# Reshaping an antibody interface with a DUF3783 protein

The target was a DUF3783 domain-containing protein from Eubacteriales. Its site spanned helices, strands and connecting loops, mixing acidic side chains with hydrophobic surface.

Target sequence: MALVLYHVEDAAKEKQLSALCRELHLTARRLTNADRDRAVAALCGEKVNANVQKAPAGYKLPEVLIFSGFAGEMLDVFLAAYKKAGIAPIPLKAVHTEYNNKWSLYTLCEELRREHAAMLLRGSFGK

Starting antibody Fv: VH: EVQLVESGGGLVQPGGSLRLSCAASGYTQLYYATHWVRQAPGKGLEWVARVLTFPGYISYNQKFKGRFTLSVDNSKNTAYLQMNSLRAEDTAVYYCARNRLKWWGQGTLVTVSS VL: DIQMTQSPSSLSASVGDRVTITCRSSQSLSSFFMLESVHWYQQKPGKAPKLLIYTVDKLKSGVPSRFSGSGSGTDFTLTISSLQPEDFATYFCSQGKNAPRTFGQGTKVEIK

Modelled complex:
Amino acid sequence: MALVLYHVEDAAKEKQLSALCRELHLTARRLTNADRDRAVAALCGEKVNANVQKAPAGYKLPEVLIFSGFAGEMLDVFLAAYKKAGIAPIPLKAVHTEYNNKWSLYTLCEELRREHAAMLLRGSFGK
Amino acid sequence: EVQLVESGGGLVQPGGSLRLSCAASGYTQLYYATHWVRQAPGKGLEWVARVLTFPGYISYNQKFKGRFTLSVDNSKNTAYLQMNSLRAEDTAVYYCARNRLKWWGQGTLVTVSS
Amino acid sequence: DIQMTQSPSSLSASVGDRVTITCRSSQSLSSFFMLESVHWYQQKPGKAPKLLIYTVDKLKSGVPSRFSGSGSGTDFTLTISSLQPEDFATYFCSQGKNAPRTFGQGTKVEIK
């Protein structure tokens, strides 16, 4: 099942994102800060037995998109349609993989943040 | 089983035009891309463009901007590559491919010679 | 554009040899967060390329298990554990992280 897991800060952006997912026949699932200590696998509906690193007190999720169960070029379609719809960018994006399956949402977001920052410092984030 | 068949290649003079077709069968997924990749004789592979079959979004290698135009006819499960202002260096076998270049056609030869 | 540099450009080997082909990208391709990064193709004279390995290390269905892929960051490797007569071909790596998709220049594997 193709899922888009999301955390966004703006109700208007959430409405745009939900409409896009509906148009593309994708299931959208909202994440809240209550999910910060849950494994990515569990958020994607899998049964998982994993000890995950918990977020520090006061942690607040960044805006993030997580894609699970995408086949073929469906991710390319989503990203192109997102851009065409004019929705404000969400730089932190991840695919649910075997490598991050047992991470907490907190860990995934912080690794994404670090990867994104490294890309900006190298200037490799151009078009 | 996915099958891709290119057609429309041939001999053309410099400055001329040619339209290549990529007909596909056996593919049942709603969301995919058709890519064009070319190979000059004895040379490596060069990505030309791709179209996402829904909703028809296109991306070009900037090298070919303005000369090559990609289009689709979803009712015929066919993608087209219109090539204009052809030059000798455009001589190559042109392949279509799908699903992140997982499946390839047999290729069609384009020869640009005076 | 992301440049892909293959090494060696050609090699001669005997049936049964272990063959290693490397590919270096001008930018990091590995991510714990994205699936599409490096793919490997086999091409025989007069034929279209065939996908062998996708997403660094995943074997396409029907490809013999003697083929394997590995790597991360900027360095990637295709290995043929025991070369067979049908494996004499040209091999290409590719990246699909950024458009335009780009390919290495190829490694021709010839019979000794």
């Amino acid at each position: 099942m193709a899922l888009v897991l999301y955390h966004v800060e703006d109700a208007a952006k959430e409405k745009q994102l939900s409409a896009l997912c509906r148009e593309l026949h994708l299931t959208a699932r909202r994440l809240t800060n209550a999910d910060r200590d849950r494994a990515v696998a569990a958020l994607c509906g899998e049964k998982v037995n994993a000890n995950v690193q918990k977020a520090p007190a006061g942690y607040k999720l960044p805006e993030v998109l997580i894609f699970s169960g995408f086949a073929g070029e469906m991710l390319d379609v989503f990203l192109a349609a997102y851009k065409k719809a004019g929705i404000a960018p969400i730089p932190l994006k991840a695919v649910h993989t075997e490598y991050n399956n047992k991470w907490s949402l907190y860990t995934l977001c912080e690794e994404l943040r670090r990867e994104h920052a490294a890309m900006l410092l190298r200037g490799s984030f151009g078009k | 089983e996915v099958q891709l068949v290119e057609s429309g290649g041939g001999l053309v003079q410099p400055g001329g035009s040619l339209r290549l077709s990529c007909a596909a069968s056996g593919y049942t997924q709603l969301y995919y891309a058709t890519h064009w990749v070319r190979q000059a004789p004895g040379k490596g592979l060069e990505w030309v463009a791709r179209v996402l079959t829904f909703p028809g979004y296109i991306s070009y290698n900037q090298k070919f901007k303005g000369r090559f135009t990609l289009s689709v006819d979803n009712s015929k499960n066919t993608a087209y590559l219109q090539m204009n202002s052809l030059r000798a260096e455009d001589t190559a076998v042109y392949y279509c491919a799908r699903n992140r270049l997982k499946w390839w056609g047999q290729g069609t030869l384009v020869t640009v010679s005076s | 554009d992301i440049q892909m540099t293959q090494s060696p450009s050609s090699l001669s080997a005997s049936v049964g040899d272990r063959v290693t082909i490397t590919c270096r990208s001008s930018q990091s391709l590995s991510s714990f967060f994205m699936l599409e990064s490096v793919h490997w193709y086999q091409q025989k004279p007069g034929k279209a390329p065939k996908l062998l390995i996708y997403t660094v290390d995943k074997l396409k269905s029907g490809v013999p298990s003697r083929f394997s892929g590995s790597g991360s960051g900027t360095d990637f490797t295709l290995t043929i554990s025991s070369l067979q007569p049908e494996d004499f071909a040209t091999y290409f790596c590719s990246q699909g992280k950024n458009a335009p998709r780009t390919f290495g220049q190829g490694t021709k594997v010839e019979i000794k």

The structures were computed rather than measured, so every effect on binding is a prediction. Binder residues carry H: or L: for the heavy or light chain, target residues have no prefix, and numbering is sequential along each chain. The parent is the best design so far.

## Design 1: H:G56N + L:F33L

The H:G56N + L:F33L variant gained predicted affinity and became the parent. In CDR-L1, L:Phe33 had lain against Trp103 and Leu112, pairing its backbone with Val95. L:Phe32 now took that place, while L:Leu33 settled against Phe67, Leu75, Lys93 and Ala94. Covering both hydrophobic patches probably helped, although neither change was isolated. Neither H:Gly56 nor H:Asn56 made lasting contact. Elsewhere, H:Arg50 gained a salt bridge to Asp76, while H:His35 and L:Ser31 lost hydrogen bonds.

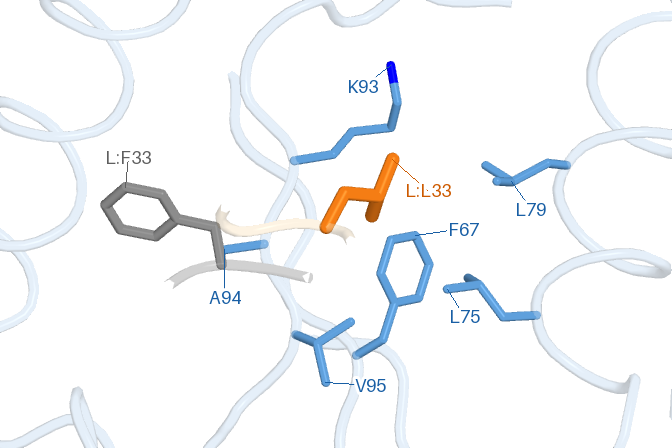
L:F33L near Phe67, Leu75 and Ala94, with the old binder overlaid on the new pose (old side chain gray, new orange, target residues blue). In every panel, a dashed line is a polar contact in that particular model; the discussion ignores those that don't recur across predictions.

## Design 2: H:P55Y + L:F32S + L:L33Y

For H:P55Y + L:F32S + L:L33Y, the bottom line was poorer predicted binding. L:Ser32 offered only a hydrogen bond to Glu115, and L:Tyr33 left the Phe67 patch for Met119. In CDR-H2, H:Tyr55 exchanged proline's contacts with Ala80, Ala81 and Lys84 for Leu24 and Val77. Vacating both hydrophobic patches was a likely cost.

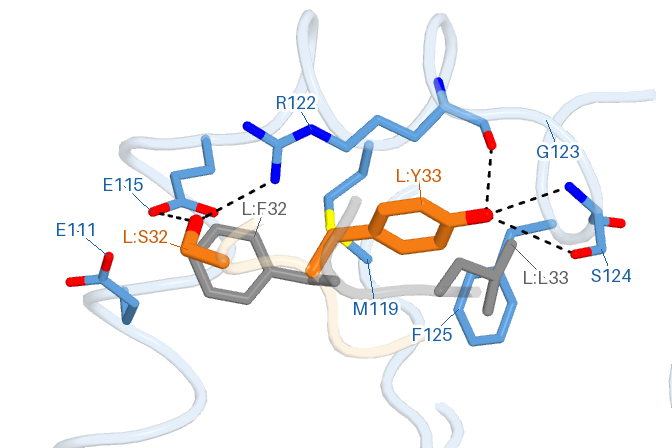
L:F32S + L:L33Y near Glu115 and Met119, with the old binder overlaid on the new pose.

## Design 3: H:F54Y + H:N99D

Carrying H:F54Y + H:N99D, the binder was predicted to bind better than the parent, and both changes stayed. H:Tyr54 kept its ring against Leu24 and added a hydrogen bond to Glu23, a plausible benefit of the hydroxyl. In CDR-H3, H:Asp99 lost asparagine's backbone hydrogen bond to Glu73, while H:His35 regained a bond to that glutamate.

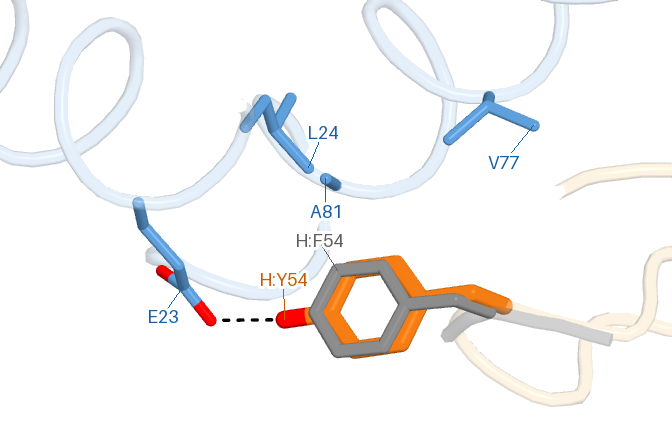
H:F54Y beside Glu23 and Leu24.

## Design 4: H:P55I + H:D99R + H:R100L

The computed verdict on H:P55I + H:D99R + H:R100L was detrimental. H:Ile55 still covered Ala80 and Ala81, but H:Leu100 could not keep arginine's salt bridge to Asp76, and H:Arg99 supplied only a backbone hydrogen bond to Glu73. H:Tyr54 also lost its bond to Glu23. Moving the positive charge one residue along apparently failed to compensate.

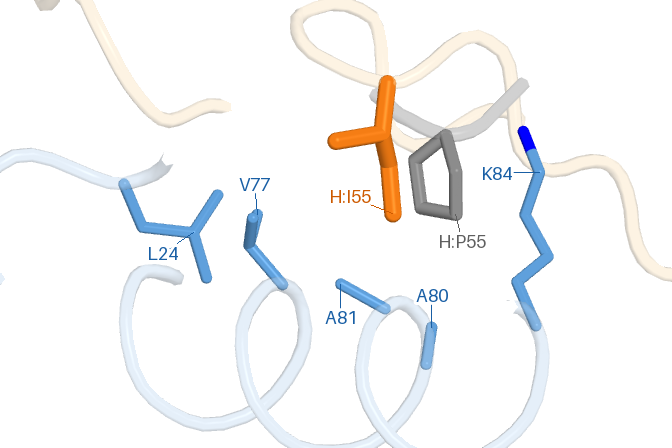
H:P55I with Val77, Ala80, Ala81 and Lys84.

## Design 5: H:Q29S + L:F32L + L:M34R

When H:Q29S + L:F32L + L:M34R was introduced, modelled binding improved, giving a new parent. L:Met34 had only grazed Asp76, whereas L:Arg34 formed a salt bridge with it. L:Leu32 preserved the Val95 backbone pairing and most of phenylalanine's packing, and also reached Leu108. Neither H:Gln29 nor H:Ser29 engaged the target steadily, so the light chain seemed the likelier source of the gain.

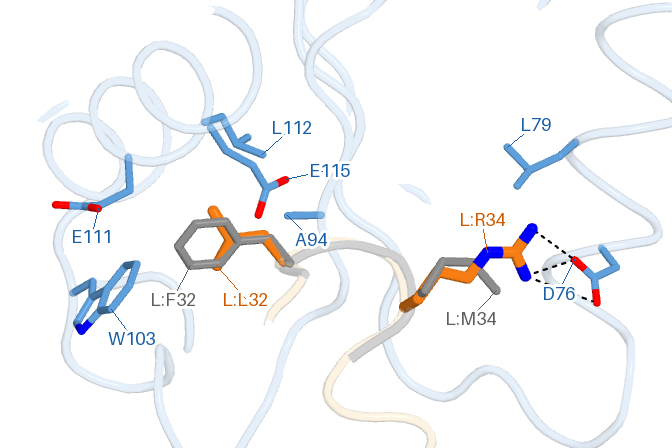
L:F32L + L:M34R with Asp76, Trp103 and Leu112.

## Design 6: H:H35R + L:L33Y

Making H:H35R + L:L33Y sent predicted binding down. H:Arg35 replaced histidine's hydrogen bond to Glu73 with salt bridges to Glu73 and Asp76, although the acidic H:Asp99 now lay near Glu73. L:Tyr33 lost Phe67, Leu75 and Ala94, resting on Leu79 and Lys93. The larger, more polar ring may have fitted too poorly for extra salt bridges to rescue it.

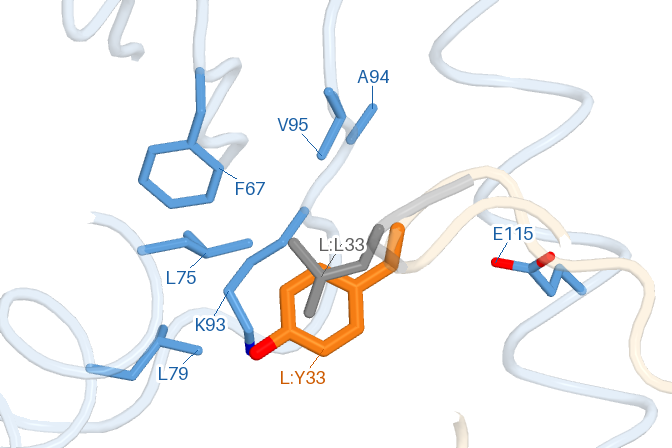
L:L33Y with Phe67, Leu75, Leu79 and Lys93.

## Design 7: H:R100K + L:R34L

The H:R100K + L:R34L variant lost predicted affinity. H:Lys100 kept the backbone hydrogen bond to Glu73 but gave up arginine's contacts with Gly72. L:Leu34 lost the Asp76 salt bridge and found no stable partner, as might be expected of a hydrocarbon near a carboxylate. This design alone could not separate the two effects.

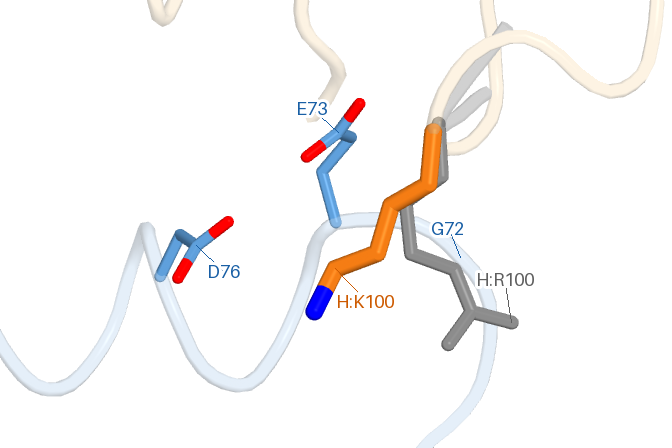
H:R100K with Gly72, Glu73 and Asp76.

## Design 8: H:Y57T + L:L32D

The upshot of H:Y57T + L:L32D was far poorer predicted binding, with a shifted pose. L:Asp32 abandoned Val95 and the Trp103 patch for Thr97 and Tyr99, and L:Leu33 lost Phe67, Leu75 and Lys93. The shorter H:Thr57 scarcely reached Ala80, where tyrosine had rested. The cost of burying a carboxylate near Glu111 and Glu115 probably dislodged CDR-L1.

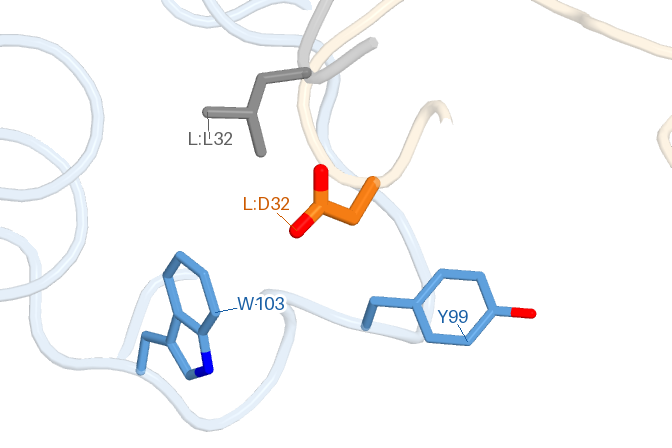
L:L32D near Tyr99 and Trp103, with the old binder overlaid on the new pose.

## Design 9: H:Y54F + L:S31D + L:L33Y

With H:Y54F + L:S31D + L:L33Y, the binder was expected to bind far worse than the parent. H:Phe54 lost the Glu23 hydrogen bond and moved onto His25. L:Asp31 put a negative charge beside Glu115, which serine had merely brushed, and L:Tyr33 again left Phe67 and Leu75. The H:Arg50 salt bridge also disappeared, so several penalties may have accumulated.

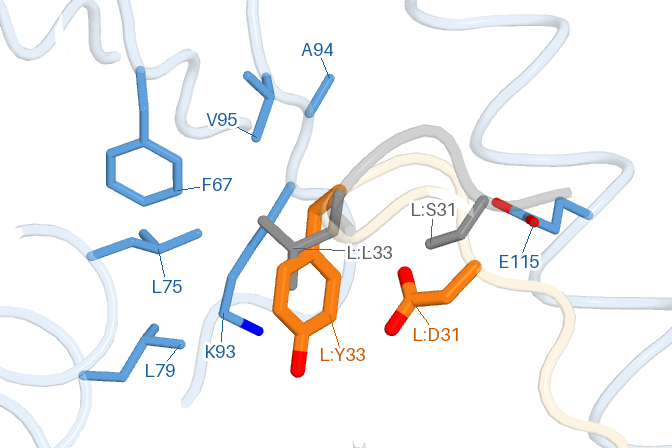
L:S31D + L:L33Y with Phe67, Leu75, Lys93 and Glu115.

## Design 10: H:L52R + L:S31T

The prediction for H:L52R + L:S31T came out strongly detrimental. H:Leu52 had rested against Asp76 and Val77; H:Arg52 contacted Leu75 and formed a salt bridge to Asp76, but in a different binding pose. L:Thr31 lost serine's marginal contact with Glu115. Perhaps the original arrangement could not accommodate a long, charged side chain in leucine's place.

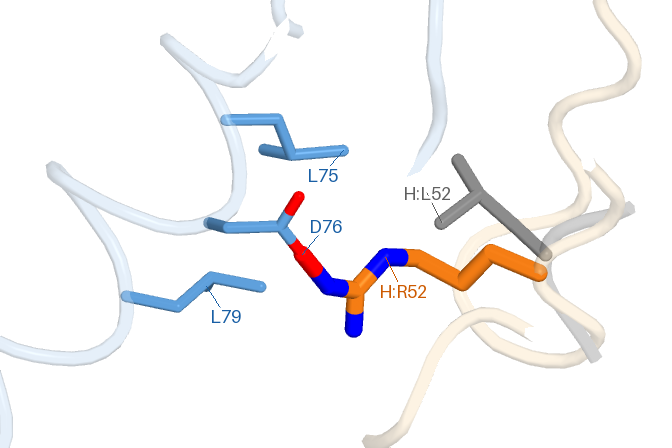
H:L52R near Leu75, Asp76 and Leu79, with the old binder overlaid on the new pose.

## Design 11: H:Y54F + H:R100Y + L:R34G

Once H:Y54F + H:R100Y + L:R34G was introduced, computed binding weakened sharply. H:Phe54 touched Glu23 without hydrogen bonding, H:Tyr100 lost arginine's bond to the Gly72 backbone, and L:Gly34 surrendered the Asp76 salt bridge. L:Arg101 picked up Asp76, but this apparently did not offset removing a hydroxyl and two positive charges opposite an acidic surface.

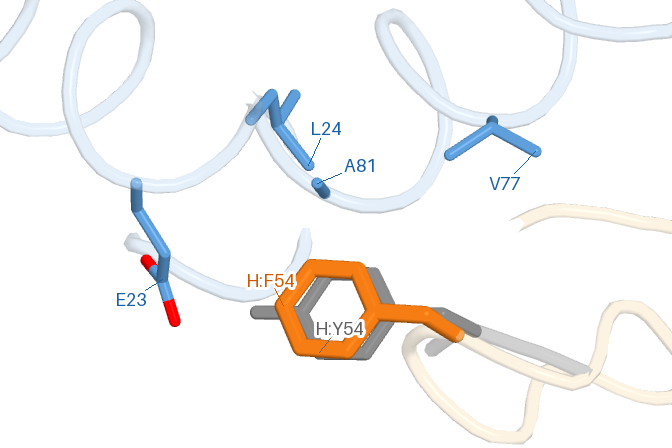
H:Y54F with Glu23, Leu24 and Ala81.

## Design 12: H:R100K

With H:R100K alone, predicted binding went up, and the change was kept. Arginine had contacted Gly72 and hydrogen bonded to Glu73; lysine formed salt bridges to both Glu73 and Asp76. These seemingly outweighed H:Asp99 approaching Glu73 and H:Tyr31 leaving Leu24. Design 7 differed only by L:R34L, which tied its setback to replacing L:Arg34.

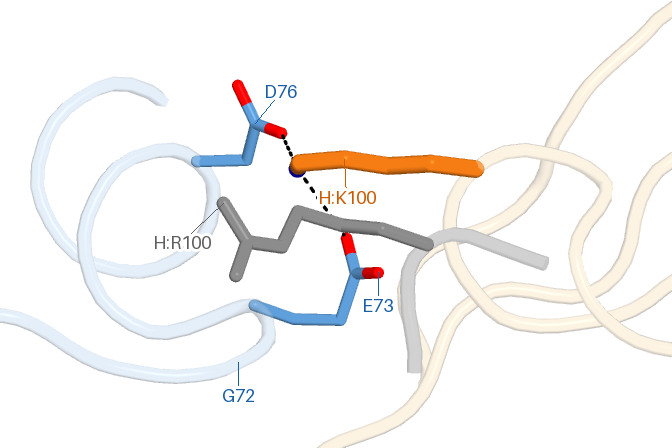
H:R100K beside Gly72, Glu73 and Asp76.

## Design 13: H:Y31R + L:L33I

The H:Y31R + L:L33I variant lost a great deal of predicted affinity. In CDR-H1, H:Arg31 kept Val77 but lost tyrosine's packing against Met74, while L:Ile33 lost only Ala94. These local differences seemed small for such a drop, but both H:Lys100 salt bridges also vanished, suggesting an indirect cost.

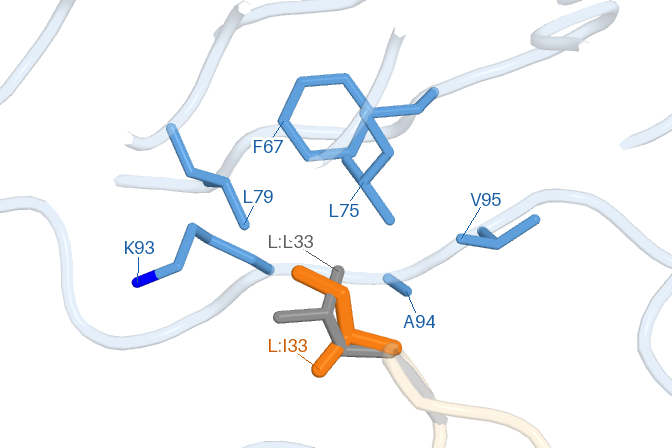
L:L33I with Phe67, Leu75, Lys93 and Ala94.

## Design 14: H:Y57I + L:S31T

The result of H:Y57I + L:S31T was much poorer modelled binding. H:Tyr57 had lain along Ala80, Lys83 and Lys84, hydrogen bonding to Lys83; isoleucine just skimmed Ala80. H:Lys100 again lost both salt bridges. L:Thr31, like serine, hardly met Glu115, making the missing tyrosine the more visible explanation, though threonine could not be cleared.

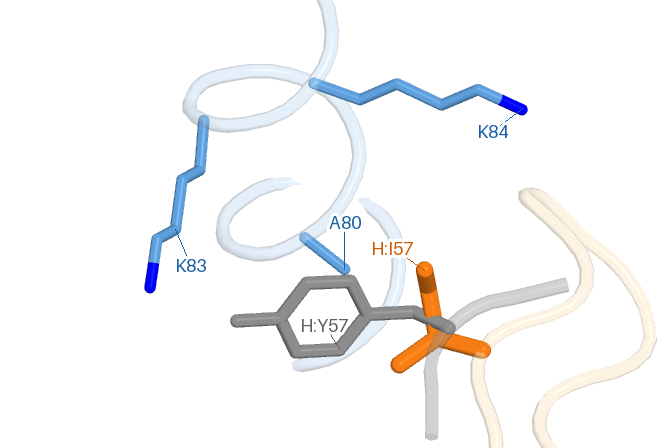
H:Y57I with Ala80, Lys83 and Lys84.

## The final design

Design 12 was the best overall, with a confidently modelled interface and far better predicted binding than the start. It carried H:Q29S + H:F54Y + H:G56N + H:N99D + H:R100K + L:F32L + L:F33L + L:M34R.

Final sequence: VH: EVQLVESGGGLVQPGGSLRLSCAASGYTSLYYATHWVRQAPGKGLEWVARVLTYPNYISYNQKFKGRFTLSVDNSKNTAYLQMNSLRAEDTAVYYCARDKLKWWGQGTLVTVSS VL: DIQMTQSPSSLSASVGDRVTITCRSSQSLSSLLRLESVHWYQQKPGKAPKLLIYTVDKLKSGVPSRFSGSGSGTDFTLTISSLQPEDFATYFCSQGKNAPRTFGQGTKVEIK

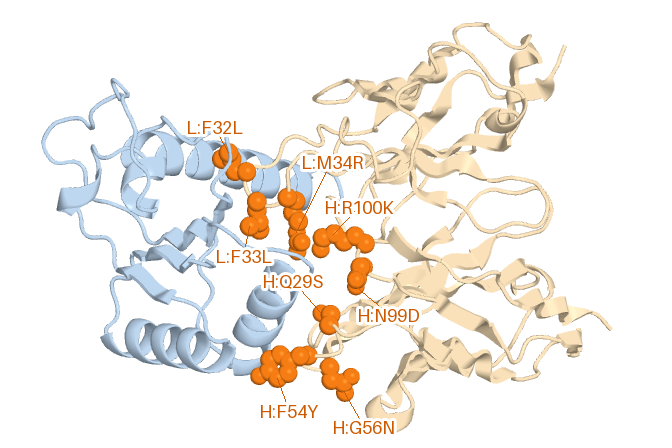
The final complex, with the target pale blue, the binder pale orange and side chains that differ from the start as orange spheres.

## What this target wanted

The predictions favored two leucines in CDR-L1: L:Leu32 against Trp103 and Leu112, its backbone paired with Val95, and L:Leu33 against Phe67 and Leu75. They also favored well-placed positive charges, with H:Lys100 bridging Glu73 and Asp76, and L:Arg34 and H:Arg50 joining it at Asp76. Tyrosines suited the surrounding helical surface: H:Tyr31 on Met74 and Val77, H:Tyr54 bonding to Glu23, and H:Tyr57 along Lys83, supported by nonpolar H:Leu52 and H:Pro55.

Designs fared worse in the models with small polar or acidic replacements for L:Leu32, tyrosine or isoleucine for L:Leu33, aspartate or threonine for L:Ser31, or loss of those tyrosines or L:Arg34. Arginine in place of H:His35 or H:Leu52 appeared in poorer designs despite making salt bridges. Most of these changes came in combination, so the evidence was firmest for H:Lys100 and L:Arg34.